# Tuning a two-helix minibinder against a Micromonospora SMI1/KNR4 protein

The target was an SMI1/KNR4 family protein from an unclassified Micromonospora, possibly one domain of it. Its site combined aromatic and aliphatic side chains, a short glycine-containing loop and several acidic residues. The binder was a 66-residue minibinder with two helices.

Target sequence: MLSGELVERLEKAVGRYGAGIPSPPAETVAALATVGVLPTPDYVEFVARFGGCYVGMPVYGLRNSHLLEAVSCVDLTLRYRRDGWPGTGTGLVIAIDGTGDPIVLDADGVIRRPEHDSATSTVLAPSFHALLDRYVDDWAG

Starting binder: MSKNFRYLFEGFRGEIAFLERLLAHNIENGEDVEEALEEFEEQLKKRYRNFSKKFRRIKKAEAKKQ

The two are predicted to dock like this:
């Protein structure tokens, strides 16, 4: 679950950059099941509150704000899997970094960035909550 | 062109498009135009530095295969 302090920071970012279209938790769970992903509660809560949006980093949901590409996190995940991108086969792609590498919410809840030009993945955060906590103020300026 | 270069170029293009959308958003929402441009330039420089680093890394890896 997202802490009240983080939610307040997210609301400020969303007020500045715009929300996506919120998705009810049941819709998010059902959509992610189509790609074999069981999401963590903090990600489900984010999408239920804000939809996909930019909050100091992009976070893709089912229906995103105008700042993000009009592609669901499900379709984004399928795109990387079809390309054969290492490290995308079992998790959910929730963002894209500044060089096009996917940011993946893995089945263990850890946030990783698998690079296309390497067999290794970078651990960016131990959880989605921790990822947001790190980046929400970094880009909000 | 190799798959790794294609992914890098496609990723960079997508990020430039994002930065342009962000610049337009900030101006439309009343941010000072010069301040918005400075923010855009700062973020563009960061993207370029990362792009250049990965480009050199891919080039080095491709040369090793030969």
């Amino acid at each position: 679950m997202l802490s009240g302090e983080l939610v307040e920071r997210l609301e400020k970012a969303v007020g500045r950059y715009g929300a996506g279209i919120p998705s009810p938790p049941a819709e998010t769970v059902a959509a992610l099941a189509t790609v074999g992903v069981l999401p963590t509660p903090d990600y489900v809560e984010f999408v239920a509150r804000f939809g996909g949006c930019y909050v100091g980093m992009p976070v893709y949901g089912l229906r995103n704000s105008h700042l993000l590409e009009a592609v669901s996190c499900v379709d984004l995940t399928l795109r990387y899997r079809r390309d054969g991108w290492p490290g995308t086969g079992t998790g959910l792609v929730i963002a894209i970094d500044g060089t096009g590498d996917p940011i993946v919410l893995d089945a263990d809840g850890v946030i990783r960035r698998p690079e296309h030009d390497s067999a290794t993945s970078t651990v960016l955060a131990p959880s989605f909550h921790a990822l947001l906590d790190r980046y929400v103020d970094d880009w909000a300026g | 062109m190799s798959k790794n270069f294609r992914y890098l170029f496609e990723g960079f293009r997508g990020e430039i498009a994002f930065l342009e959308r962000l610049l337009a958003h900030n101006i439309e929402n009343g941010e000072d135009v010069e301040e918005a441009l400075e923010e855009f330039e700062e973020q563009l420089k960061k993207r370029y530095r990362n792009f250049s680093k990965k480009f050199r890394r891919i080039k080095k890896a491709e040369a090793k295969k030969q």

Nothing was measured in a lab, so every structure and outcome here is a computed prediction. Each step was compared with its parent, the best design up to that point.

## Helix 1 along the target's G98–T99 loop

Step 1 combined E15Q, F18A, R47K and I58Y, which were expected to weaken the complex greatly. Q15 added a hydrogen bond to the backbone of target D97, but A18 lost the phenylalanine's packing on target Y54 and L67. Position 47 still only grazed the target, and Y58 lay against target D117 as isoleucine had. The lost hydrophobic contact was a plausible cause, though it was not tested alone.

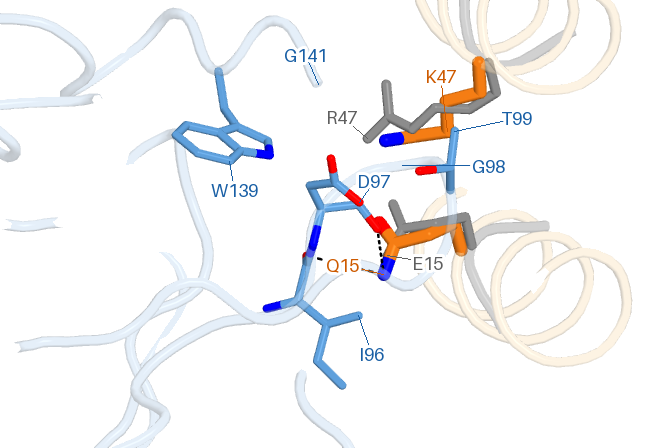
E15Q and R47K near target D97, G98, W139 and G141, with old side chains gray, new ones orange and target residues blue. Only one of the repeated predictions is pictured each time, with dashes for its possible hydrogen bonds; the discussion ignores those that don't recur across predictions.

Step 2 tried E15M, and its predicted binding was stronger than the parent's. Methionine rested on target G98 just as glutamate had, while binder F12 gained a backbone-to-backbone hydrogen bond with G98 and binder R47 bonded to the backbone of target G141. Replacing a carboxylate with a flexible nonpolar side chain beside target D97 may have let the helix settle against the loop. E15M was carried forward.

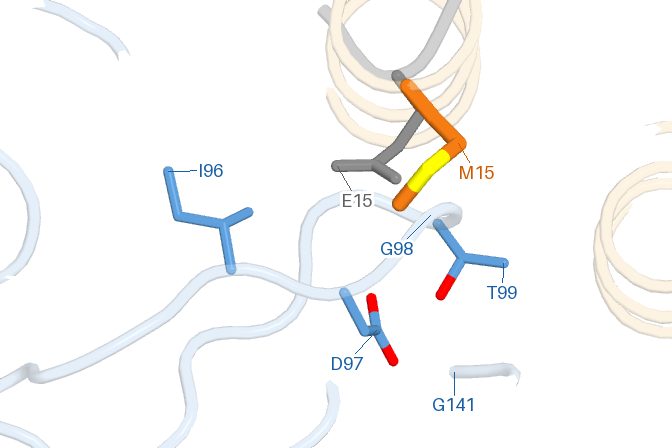
E15M beside target I96, D97, G98 and T99.

In step 3, the binder with L8Y and G11N fell far short of the parent in the prediction. L8 had packed only on target T99, whereas Y8 also reached W85, G100, D101, H116 and D117. N11 hydrogen-bonded to target Y80 and the G100 backbone, where glycine had hardly touched. However, binder F12 lost its backbone bond to target G98, suggesting that the added bulk displaced the helix.

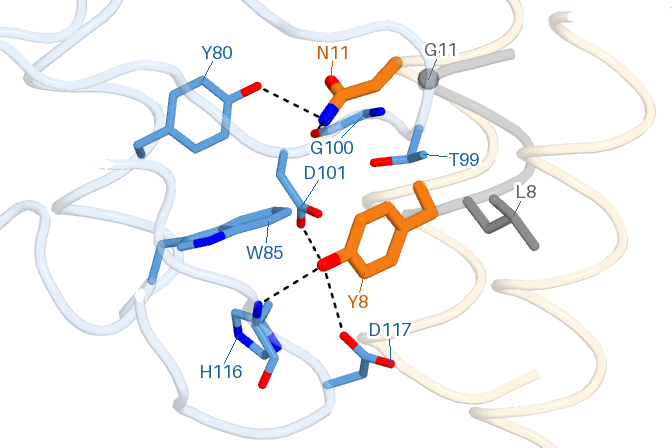
L8Y and G11N among target Y80, W85, T99, G100, D101, H116 and D117.

Step 4 made L8A, A17G, K64A and K65A, and this variant probably bound worse, going by the prediction. A8 only brushed target G98 and T99, giving up leucine's packing. The other three positions had no stable target contact before or after. The smaller side chain at 8 could explain the drop, but so could a helix loosened by glycine at 17.

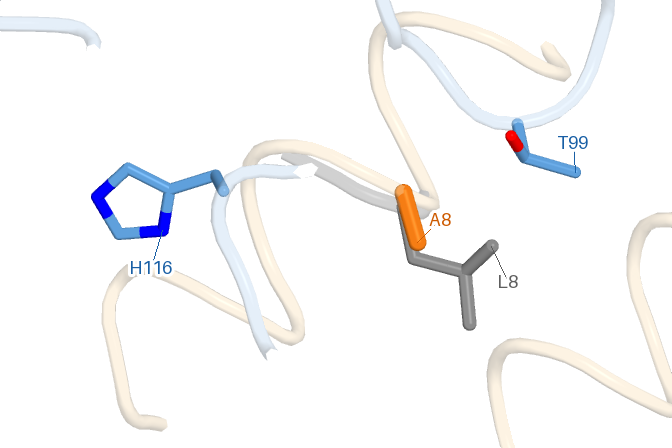
L8A near target T99 and H116.

## The two ends of helix 1 and the acidic patch

Step 5, H25N, was expected to weaken the complex. Histidine had hydrogen-bonded to target H66 and the R16 backbone while packing on Y17 and L67. Asparagine kept only the L67 contact. Binder N29 picked up a bond to the target R16 backbone, apparently without making up the difference.

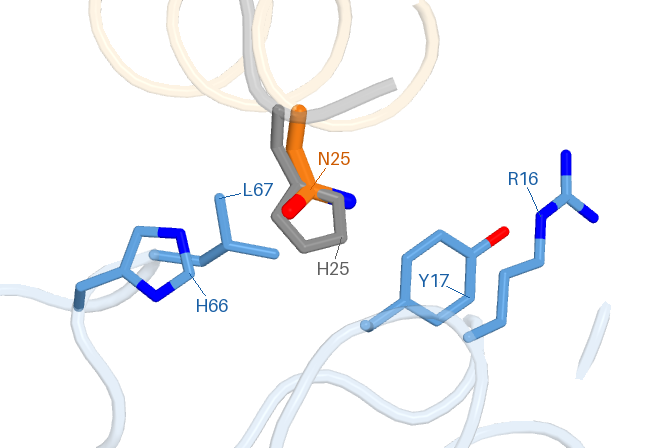
H25N among target R16, Y17, H66 and L67.

Step 6 paired L8H with R57L, and modelled binding was much weaker than the parent's. H8 kept leucine's contact with target T99, bonded to its backbone and reached W85. L57, however, lost arginine's salt bridges to target E115 and D117. Binder K54 also lost its bridge to D117, and binder F12 its bond to target G98. Either substitution could have been responsible.

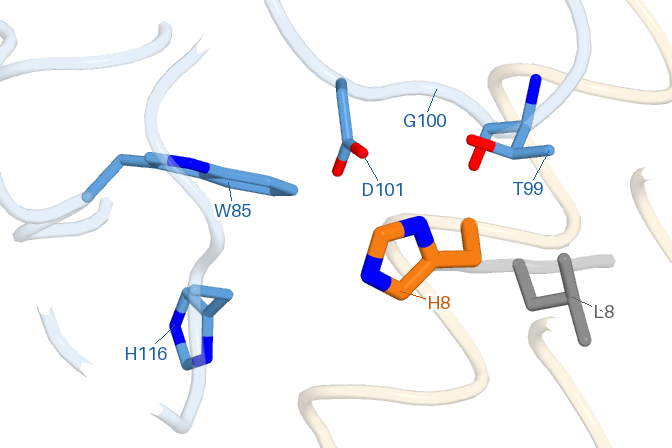
L8H near target W85, T99, G100, D101 and H116.

In step 7, the R21F binder was predicted to underperform the parent badly. Arginine had packed on target L67 and hydrogen-bonded to its backbone. Phenylalanine packed on target H66 and L67 but could not form that bond, and binder H25 lost its own contacts with both residues. This edge of the site seemed to need a hydrogen-bond donor more than extra hydrophobic surface.

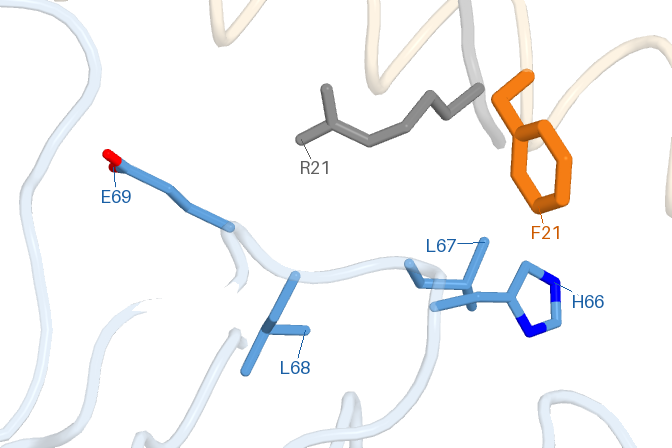
R21F beside target H66, L67, L68 and E69.

Step 8 brought Y7W, R21Y, N26Q and R57K, and the computed result pointed to far worse binding. The binder could not be placed reliably, so its new contacts were unknown. In the parent, Y7 had packed on target D83, W85 and H116, R21 had held L67, N26 had grazed Y17, and R57 had paired with E115 and D117. Three established contact points changed at once, so none could be singled out.

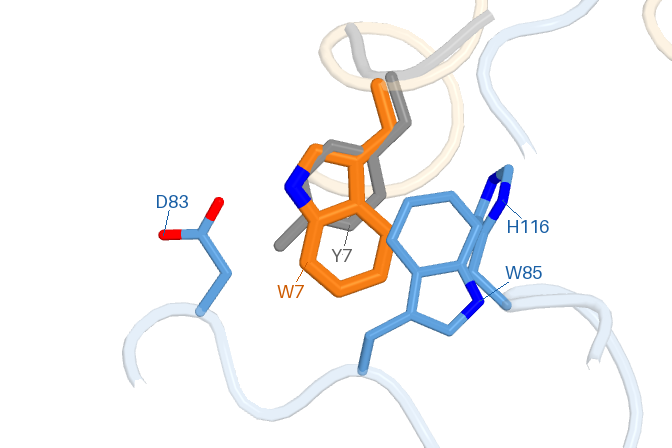
Y7W with target D83, W85 and H116.

## The face around target R16, Y17 and Y54

Step 9, F18L with N26D, was expected to strengthen the complex. L18 packed on target Y54 and P58, where phenylalanine had used Y54 and L67. N26 had scarcely reached target Y17, but D26 packed on it, hydrogen-bonded to it and formed a salt bridge with target R16. Binder M15 also gained contacts with target D97 and W139. An acid beside that arginine made chemical sense, although the two effects were not separated. Both substitutions were carried forward.

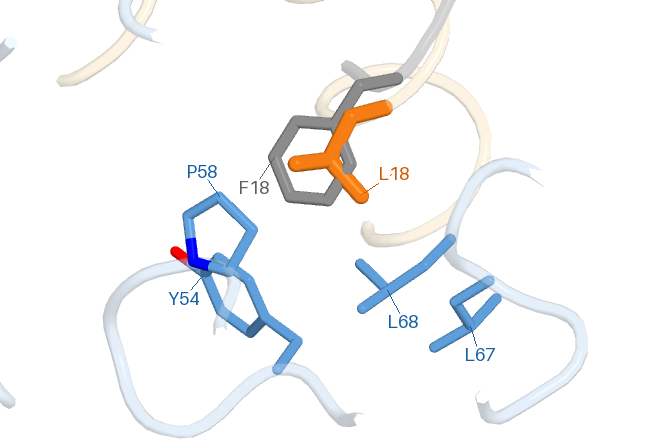
F18L against target Y54, P58, L67 and L68.

Step 10 tried H25N on this new parent, and predicted binding was weaker. This time asparagine kept the bond to the target R16 backbone and the packing on Y17, but lost L67. Binder E39 also lost its salt bridge to target R16. Since asparagine fared worse with or without the backbone bond, its smaller reach was the likelier problem.

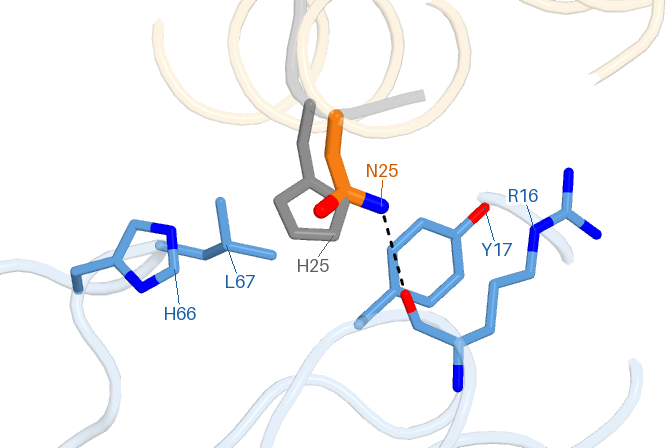
H25N near target R16, Y17, H66 and L67.

In step 11, the E39K binder trailed the parent in the prediction. This substitution on helix 2 replaced a salt bridge to target R16 with a nearby positive charge. K39 packed on target W139 and binder E31 took up pairing with R16, but binder M15 lost W139 and binder K46 lost target D138 and A140. Repulsion may have contributed in this background, as may those lost contacts.

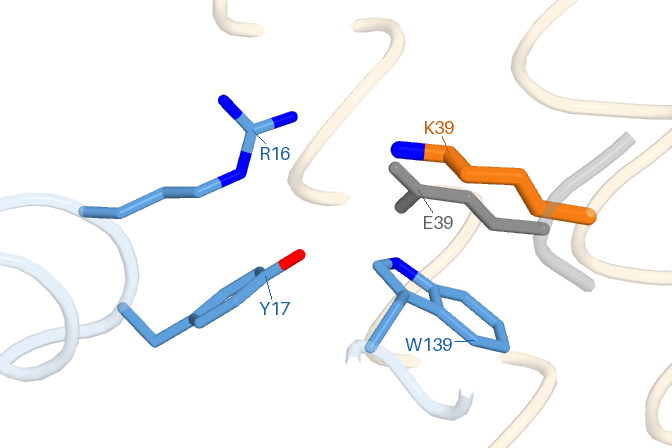
E39K near target R16, Y17 and W139.

Step 12 made E31M, which was modelled as probably binding about equally well. Both side chains at this binder loop position only grazed target R16, so there was little to gain or lose. The parent was kept.

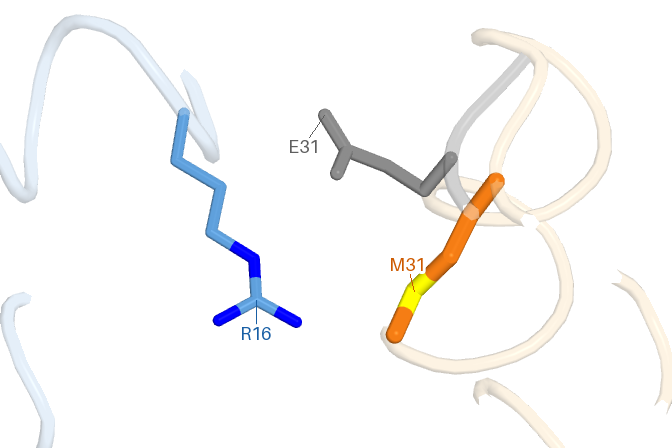
E31M beside target R16.

## The W85 end and the W139 flank

Step 13, L8Y alone, was expected to weaken the complex severely. Tyrosine kept leucine's packing on target T99 and added packing and a hydrogen bond with D117. Far along the helix, though, binder D26 lost its hold on target Y17, and binder K46 lost its bridge to target D138. The larger ring may have shifted the whole binder, buying local contacts at the cost of distant ones.

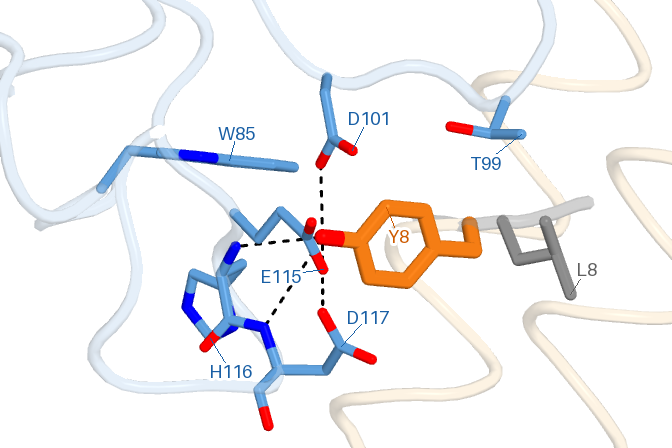
L8Y among target W85, T99, D101, E115, H116 and D117.

Step 14 combined K3V, N4P, E39K and R47E, and computed binding was stronger than the parent's. V3 packed on target W85, where lysine had made no lasting contact. P4 lay against target H116 instead of D117, and sat near the helix start, where proline is usually tolerated. Binder R6 gained a salt bridge to target D83, and binder Y7 gained contacts with target R79.

K39 again traded the bridge to target R16 for a like-charge approach and packing on W139. E47 gave up arginine's contacts with target W139, A140 and G141. Because E39K alone had been unfavorable, the gain probably came from the other substitutions or from the combination. All four were carried forward.

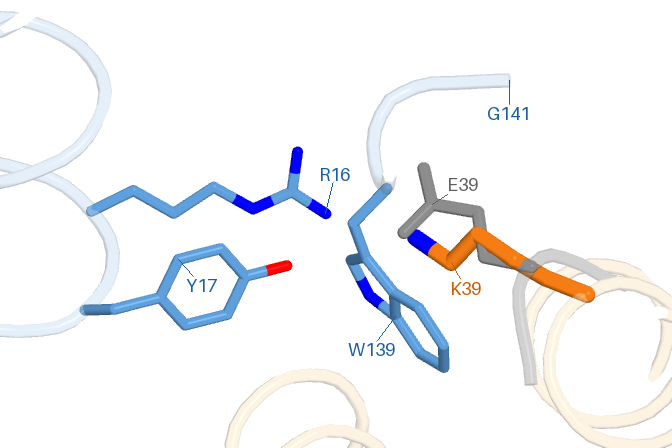
E39K near target R16, Y17, W139 and G141.

In step 15, the L22F binder was predicted to underperform the parent. Phenylalanine kept leucine's packing on target Y17, Y54 and W139 and added L67. Meanwhile, binder M15, L18 and L19 lost target D97, P58 and W139, respectively. The ring may have been too large for its neighbors to stay seated.

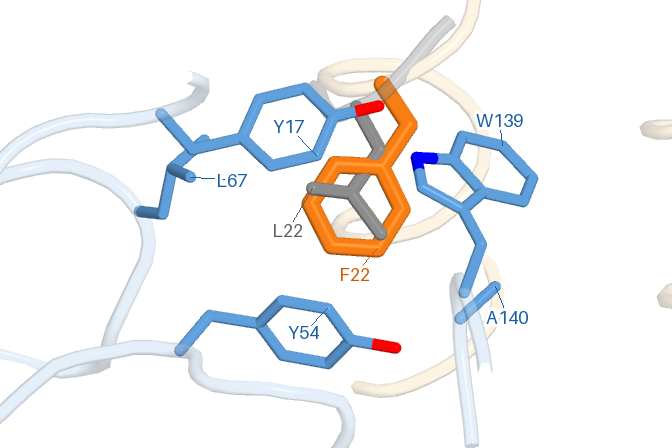
L22F among target Y17, Y54, L67, W139 and A140.

## The rim around target R16

Step 16 made K39A, and the prediction suggested roughly equal binding. Alanine still packed on target W139 and removed the positive charge near R16. Neither the lysine's length nor its repulsion seemed to matter much here, and K39 stayed.

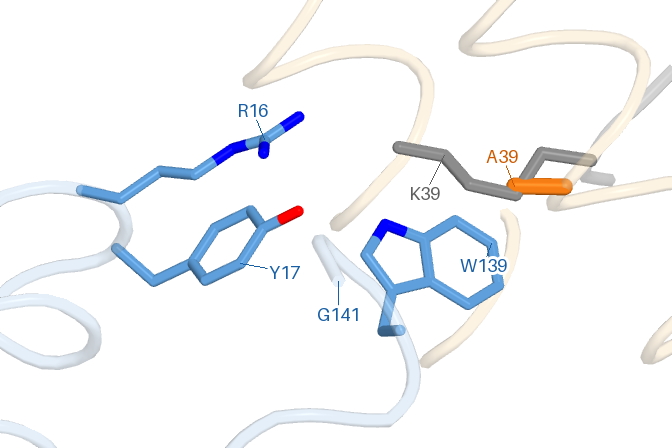
K39A near target R16, Y17, W139 and G141.

Step 17, H25Q with K65Y, was expected to leave the complex about as strong as before. Q25 kept the packing on target Y17 but lost the bond to the R16 backbone, which binder N29 picked up. Y65 gave up lysine's salt bridge to target D117 and made no stable contact. Glutamine's length may have suited position 25 better than asparagine's, though it was not tested alone. Neither substitution was kept.

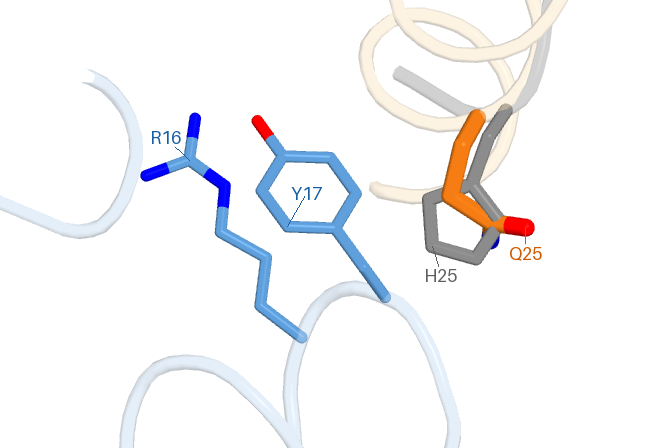
H25Q beside target R16 and Y17.

Step 18 tried E31W, and predicted binding was on par with the parent's. Glutamate's salt bridge to target R16 gave way to tryptophan packing on the same residue. Like the methionine result, this suggested a tolerant position, and E31 stayed.

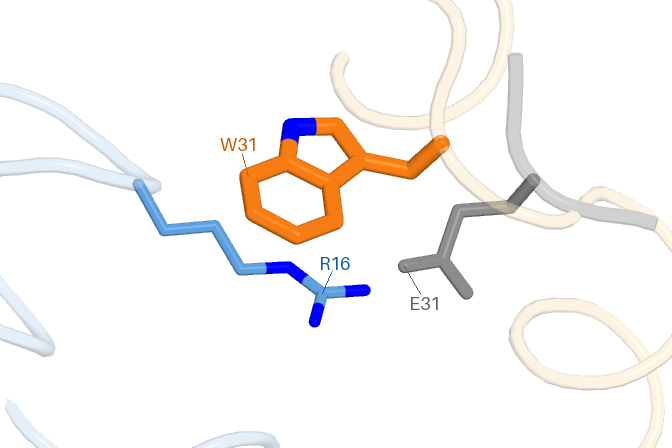
E31W against target R16.

## What this target wants

The best design came from step 14 and carried K3V, N4P, E15M, F18L, N26D, E39K and R47E. It was predicted to bind far better than the starting binder, with a confidently modelled interface.

Final binder: MSVPFRYLFEGFRGMIALLERLLAHDIENGEDVEEALEKFEEQLKKEYRNFSKKFRRIKKAEAKKQ

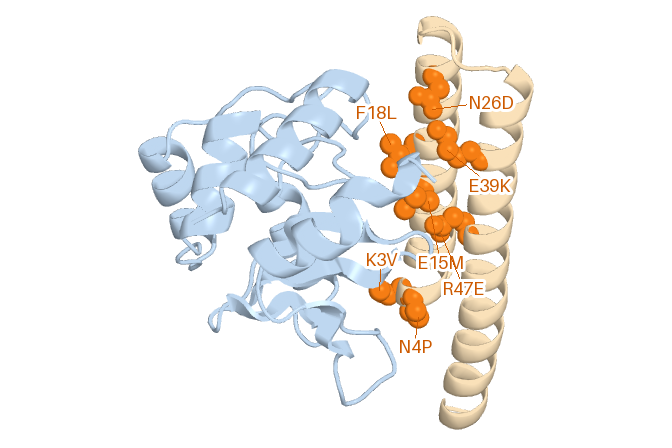
The final complex, with the target pale blue, the binder pale orange and side chains that differ from the start as orange spheres.

The predictions favored an interface carried mainly by helix 1, with medium-sized nonpolar side chains along its middle. L8 sat on target T99, M15 on D97 and G98, L18 on Y54, P58 and L67, and L22 among Y17, Y54 and W139. This close fit included a backbone bond from binder F12 to target G98. Near the helix start, V3, P4 and Y7 covered target W85, H116 and the R79–D83 stretch, though their separate contributions were unknown.

Around that core, the favored designs used polar side chains matched to their partners: R21 for the target L67 backbone, H25 or possibly glutamine against Y17, and D26 beside R16. Binder K54 and R57 faced the target's acidic D101 and E115. Position 31 was permissive, and position 39 accepted alanine in place of lysine.

The predictions argued against aromatic rings at binder positions 8, 21 and 22, and against asparagine at 25. Shrinking 8 or 18 to alanine and removing the charge at 57 also looked risky, though each was seen only alongside other substitutions. Bulkier side chains repeatedly added local contacts while predicted binding fell, so keeping the whole helix seated appeared to matter most.